The target was an archaeal NusA-like transcription termination signal-binding factor, possibly just one domain of it. The site addressed here was mostly helical, with neighboring strand and loop residues, and the binder was a 119-residue nanobody.

Target sequence: MTKLNNEEIKLMMFLQDATKAAIRDVYDDGKTIAVVVAEGDVGKIIGPGGKIINNLKKKLKKDIIVIEWHEQLERFISNIFAPIKVNVIIEGETAKVISTPEERKYLIGRGGSKIKLAKILVERNFRKLEIRV

Starting nanobody: QVQLQESGGGLVQAGGSLRLSCAASGTPISKKIMGWYRQAPGKQREWVAGITRSGITGYADFVKGRFTISRDNAKNTVFLQMNSLKPEDTAVYYCNRVVPPGLEPPGPWGKGTQVTVSS

The predicted pose of the binder on its target:
């Protein structure tokens, strides 16, 4: 279950205050903050031309990734990889993420960082899964 | 220029209640995320509660539903209603801005208000 620690609670308060977005989860790995926002609220964090999110990155001195919430697991996983459009198939304890070969490196991320983040967010909000690209 | 005056502390039996106040001057708190902190003897100051400009509240995990933060922007004042007090809540309580993780609230700090909870 998603139980926020005190630092995550403060971060959530700051982000909600700055953006007016409804935020469902935050996760900070030390370099990057992942923000899970309510459906329809991504634009409130991004802002026109990325203006809002870029200001937040400066203030927080970290990269920020915005994930749109969805109640269906497959769509939530797909949203983690936005703007790249992927097809997600759940088989047992594995989620297969299907895209073009050209997009595959972007789904994996530097050092597997995107996949690791996806696993963490899925576990925090749904259940533990392996994620395969 | 900015001054923060905490009040409302005192000695109370375990299970009791106190209401803390923080009167601010020199800056409108309506434009700030405000919070309460506490410091027990020999320990570092720790965040207790926060309230956003729009009234969204957040609490440290040890609060467990016992405290309620509120604000009155017209009086430039922040409050902390403390119920079901425990001896481990004994500390000096301070108000200040809530800042992002990893940063310190900029001074000044007020003198704080002593809360002592006896068993």

Every structure and binding effect described here was computed, not measured. Numbering runs sequentially along each chain, not by an antibody scheme, and all edits were made in the binder.

At the start, the binder's Ile33 in CDR1 and Thr52 and Arg53 in CDR2 gathered around target Asp17, with which Arg53 formed a salt bridge and hydrogen bonds. Framework Trp47 lay against target Asn6, Ile9, Lys10 and Met13, and framework Asp61 hydrogen-bonded through its backbone to Asn6. In CDR3, Val98 met target Lys10, Pro100 met Phe14 and Leu60, and Pro101 met Glu7 and Leu11. This design was the first running best.

The first candidate carried Pro101Gly in CDR3, and its predicted affinity came out behind the running best. Proline had rested against target Glu7 and Leu11, whereas glycine only grazed Leu60. Removing the side chain probably cost packing and loosened the loop without offering anything in return.

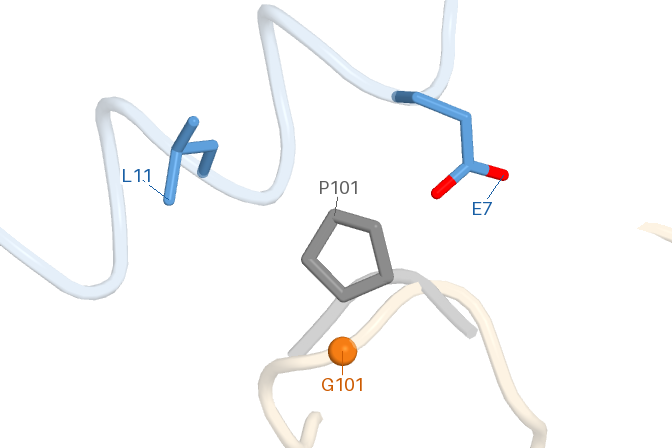
Pro101Gly beside target Glu7 and Leu11, with the old side chain gray, the new one orange and target residues blue, as in all close-ups. These views use one predicted model apiece and draw its polar contacts as dashes; a bond that most other predictions lack is treated as absent in the text.

Next to the running best, the Gly58Ser variant was predicted to bind equally well. This CDR2 glycine had only brushed target Ile9 and Met13. Serine packed against Met13, as did the binder's Val98, but Trp47 lost touch with target Asn6, so small gains and losses may have cancelled.

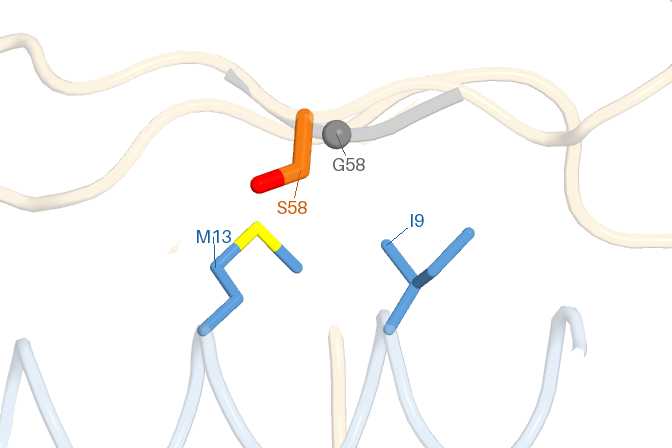
Gly58Ser with target Ile9 and Met13.

For Ile33Arg together with Ile56Leu, the prediction was a large setback. The binder's Ile33 had packed against target Phe14 and Asp17, while Ile56 in CDR2 skimmed Met13 and Gln16. The variant could not be placed reliably on the target. A long, charged arginine may fit poorly where a compact hydrophobic residue sat, but the two edits were not tested apart.

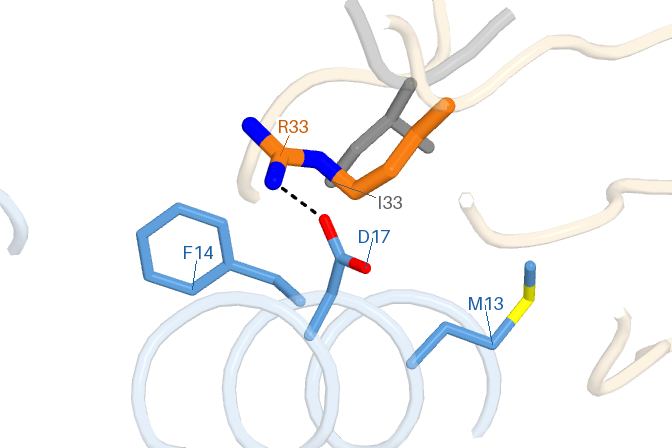
Ile33Arg with target Met13, Phe14 and Asp17.

Introduced into CDR2, Ser54Arg was a neutral change for predicted binding. Serine had hardly reached target Asp17. Arginine hydrogen-bonded to the backbone of Gln16 and Asp17 and lay against Asp17 and Lys20. The cost of ordering a flexible, positive side chain near a lysine may have offset those contacts.

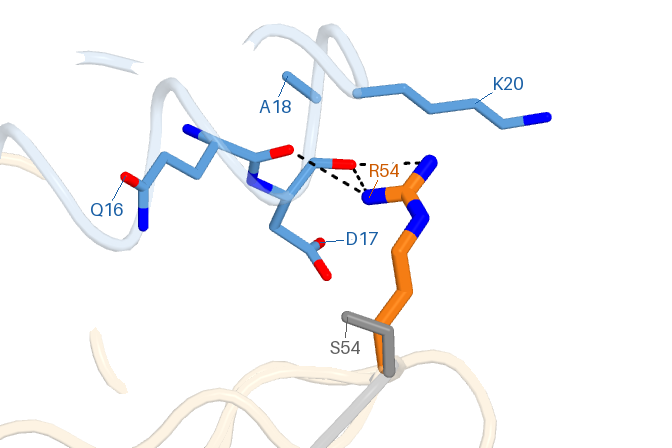
Ser54Arg with target Gln16, Asp17 and Lys20.

Swapping in Ile33Val and Gly50Ile was expected to leave the nanobody a far weaker binder, and no trustworthy pose emerged. Valine shortened the side chain that had met target Phe14 and Asp17, while isoleucine added bulk at a CDR2 glycine lying just off Met13. Lost packing, crowding or both could have been responsible.

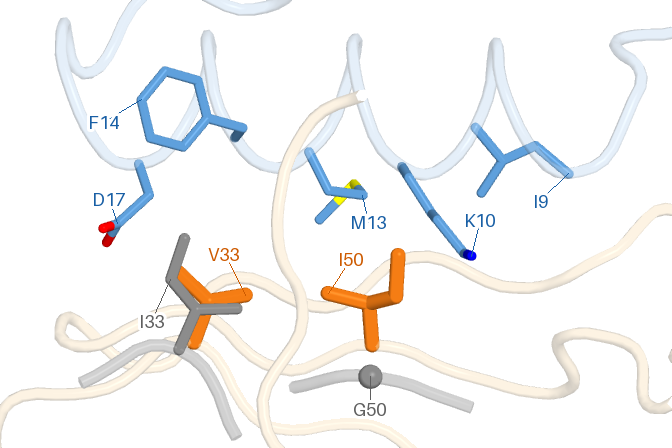
Ile33Val and Gly50Ile with target Lys10, Met13, Phe14 and Asp17.

The computed affinity of the Gly58Asn variant came out about even with the running best. Asparagine turned glycine's faint contact with target Ile9 and Met13 into real packing and hydrogen-bonded to Gln16. As with serine, a small polar residue seemed tolerated here without being rewarded.

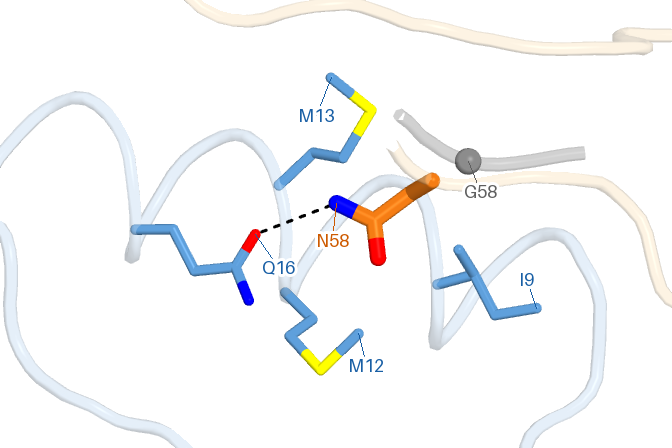
Gly58Asn with target Ile9, Met13 and Gln16.

The Pro101Lys variant was predicted to bind better and became the running best. Proline's packing against target Glu7 and Leu11 gave way to a backbone hydrogen bond to Glu7. The binder's Pro100 shifted from target Leu60 to Leu11, and its Leu103 settled against Phe14 and Leu60. Lysine has the backbone NH that proline lacks, but so did glycine, which suggests that the side chain also mattered, perhaps by shaping the loop or complementing Glu7's charge.

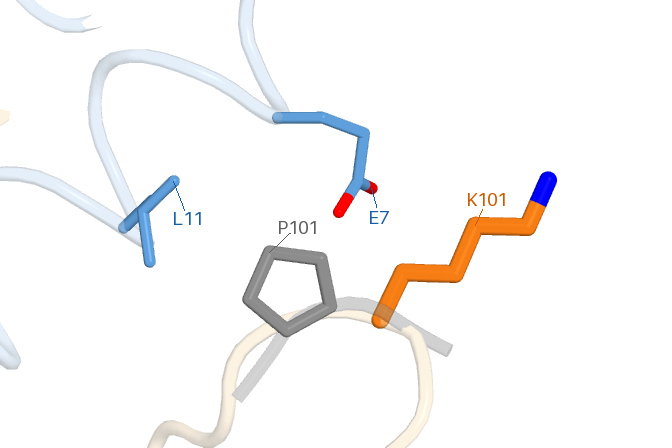
Pro101Lys with target Glu7 and Leu11.

For the CDR2 pair Ser54Gly and Tyr59Phe, the prediction was an improvement, and both edits joined Lys101 in the running best. Before and after, position 54 only grazed target Asp17, and position 59 only grazed Asn6 and Ile9. The contacts did not explain the gain, and neither edit could be credited alone.

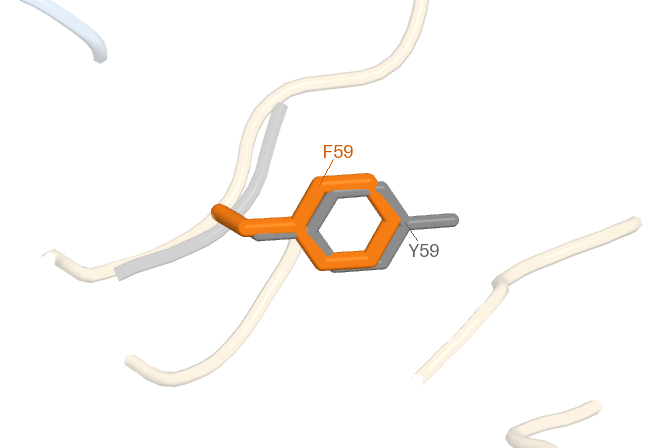
Tyr59Phe, with no target residue close enough to be drawn.

Introduced into this updated binder, Phe59Glu was a setback for predicted binding. Phenylalanine had been in slight contact with target Asn6 and Ile9, and glutamate kept only the touch on Ile9. So little changed at the interface that the aromatic ring may have mattered mainly in supporting the nanobody's own structure.

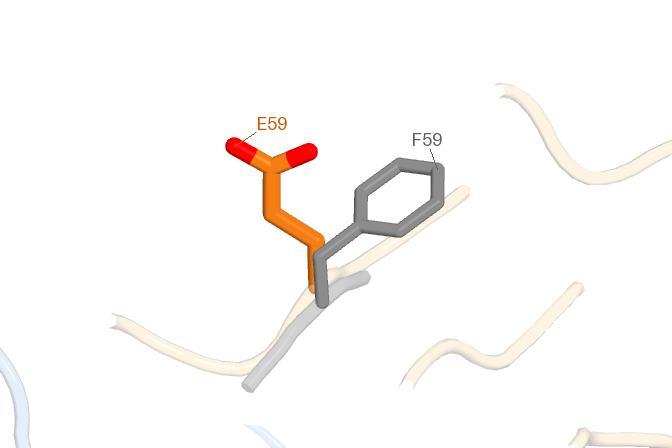
Phe59Glu, with no target residue near enough to appear.

Swapping in Gly50Arg with Gly58Asn was expected to weaken binding greatly, and the variant found no dependable placement. Both glycines had lain just off target Met13, with Gly58 also near Ile9. Since Gly58Asn alone had been neutral in an earlier background, suspicion fell on Arg50. As with isoleucine there, the likely trouble was too little room beside the target helix.

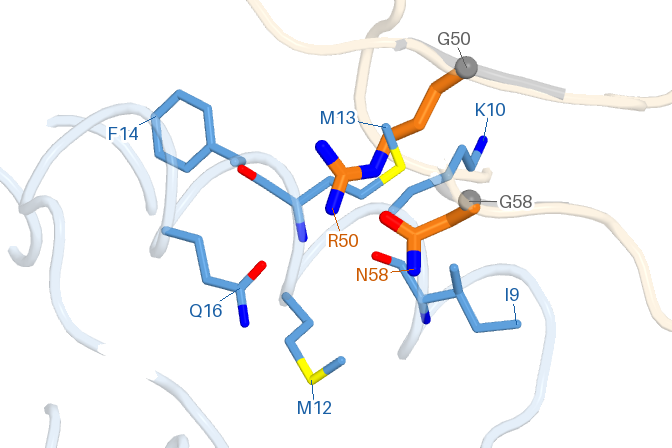
Gly50Arg and Gly58Asn laid onto the earlier design's pose, with target Ile9, Met13, Phe14 and Gln16.

The modelled affinity of the Ile51Thr variant came out level with the running best. Both side chains at this CDR2 position made only marginal contact with target Met13. Trading one branched residue for a smaller, more polar one apparently changed little that the target could sense.

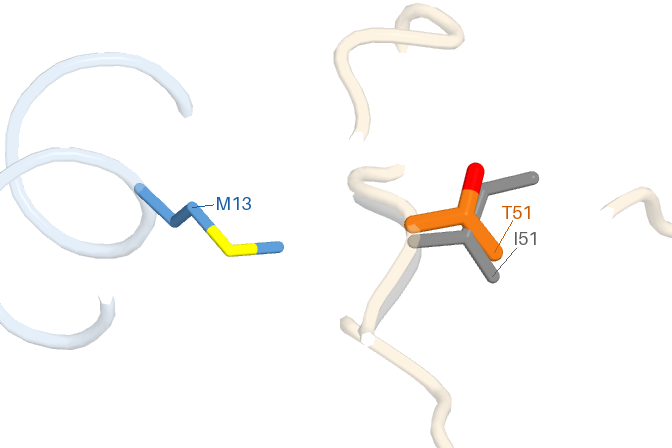
Ile51Thr with target Met13.

The variant combining Ile51Phe and Gly54Met was predicted to bind worse than the running best. Phenylalanine remained as distant from target Met13 as isoleucine had been, while methionine exchanged glycine's light touch on Asp17 for packing against Lys20. The larger ring may have strained the nanobody, or the loop may have preferred glycine, but the contacts did not settle it.

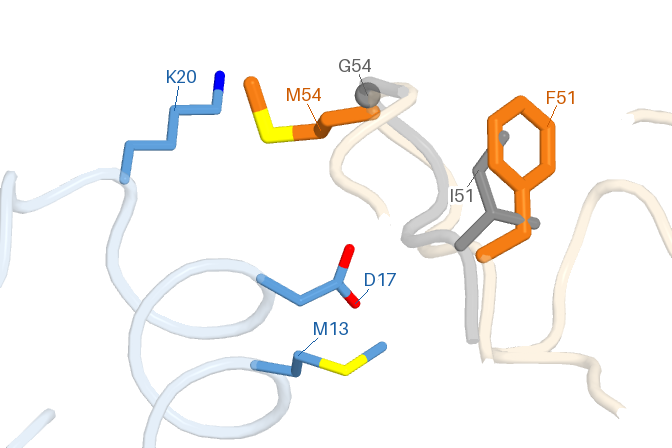
Ile51Phe and Gly54Met with target Met13, Asp17 and Lys20.

For Thr52Arg with Pro100Tyr, the computed result was a large setback. Threonine had packed against target Met13 and Asp17, whereas arginine met Gln16. Tyrosine gave up proline's contact with Phe14, kept Leu11, reached Glu7 and Leu60, and hydrogen-bonded to Asp28. Meanwhile the binder's Trp47 lost target Met13, and Arg53 lost its packing and backbone hydrogen bond to Asp17. One or both larger residues seemed to have disturbed the central contacts.

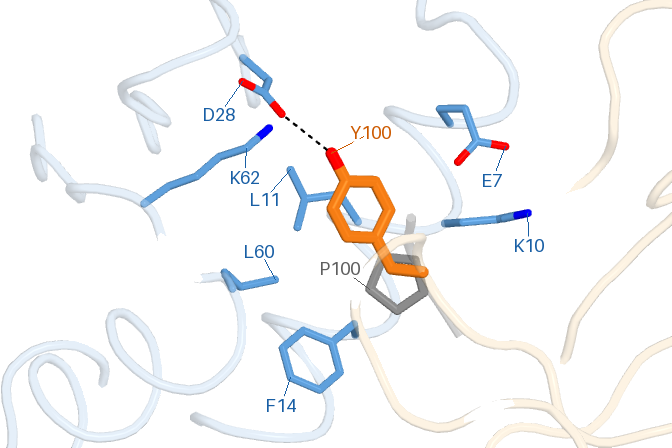
Pro100Tyr with target Glu7, Leu11, Phe14, Asp28 and Leu60.

Introduced into CDR3, Gly102Tyr improved predicted binding and was carried into the running best. Glycine had made no lasting contact. Tyrosine packed against the target's Leu11, Asp28, Ile33, Leu60 and Lys62 and hydrogen-bonded to Asp28, while the binder's Lys101 gained packing against Glu7. The ring plausibly covered an unused hydrophobic patch, with the hydroxyl suited to its acidic edge.

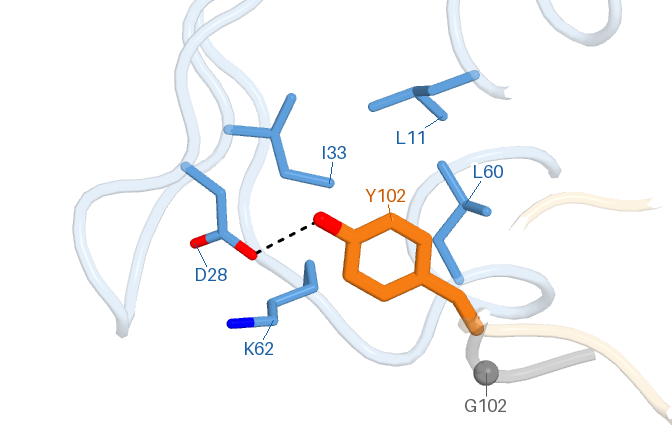
Gly102Tyr with the target's Leu11, Asp28, Ile33, Leu60 and Lys62.

Swapping in Val98Phe and Tyr102Gly was expected to make a much weaker binder. Phenylalanine kept valine's contact with target Lys10 and added Met13, but glycine gave up everything tyrosine had touched. The binder's Ile33 also lost target Met13, and Leu103 lost Lys59 and Leu60. Removing the tyrosine probably explained part of the drop, though Phe98 may have contributed.

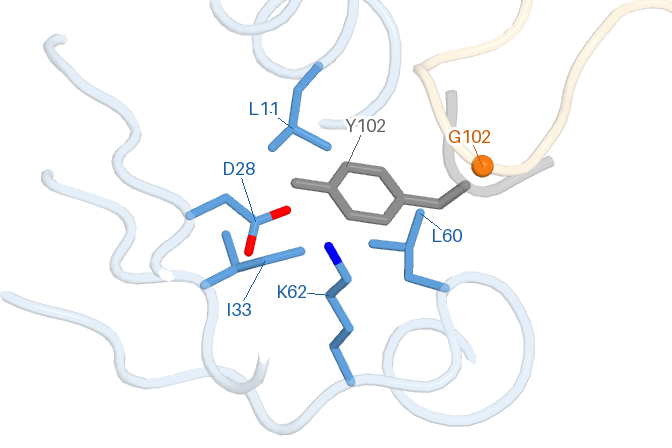
Tyr102Gly with the target's Leu11, Asp28, Ile33, Leu60 and Lys62.

The best design overall carried Ser54Gly, Tyr59Phe, Pro101Lys and Gly102Tyr. It was predicted to bind far better than the starting nanobody, with a confidently modelled interface.

Final nanobody: QVQLQESGGGLVQAGGSLRLSCAASGTPISKKIMGWYRQAPGKQREWVAGITRGGITGFADFVKGRFTISRDNAKNTVFLQMNSLKPEDTAVYYCNRVVPKYLEPPGPWGKGTQVTVSS

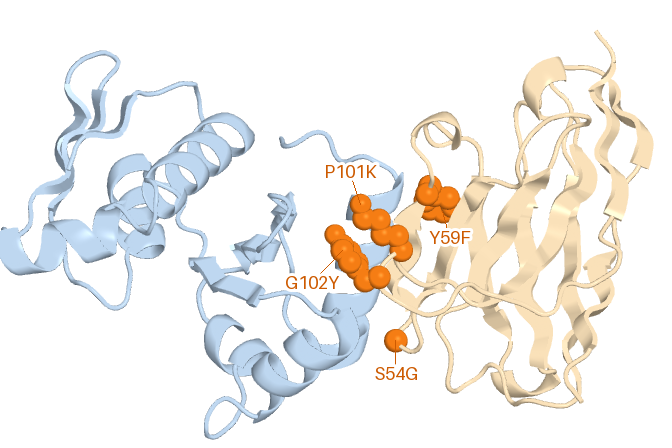
The whole final complex, with the target pale blue, the binder pale orange and side chains that differ from the start as orange spheres.

For this target, the predictions favored a close fit along the helix running from Asn6 to Asp17. On the binder, that meant aromatic Trp47 over target Ile9, Lys10 and Met13, compact Ile33 and Thr52 against Met13 and Asp17, and positive Arg53 paired with Asp17. Binder Asp61, Val98 and Ile56 supported these at target Asn6, Lys10 and Gln16.

In CDR3, they favored Pro100 against target Leu11 and Phe14, lysine at 101 beside Glu7, tyrosine at 102 to cover the hydrophobic patch and hydrogen-bond to Asp28, and Leu103 against Phe14, Lys59 and Leu60. Glycine at binder position 54 and phenylalanine at 59 were favored as a pair, while small polar residues at 51 and 58 made little difference.

The predictions argued against glycine at binder positions 101 and 102 and glutamate at 59. On the weaker evidence of paired edits, they also discouraged replacing Ile33 or adding bulk at 50, 51, 52, 98 or 100. Extra contacts alone were no guarantee of a predicted gain, especially when the existing hold on target Met13 and Asp17 slipped.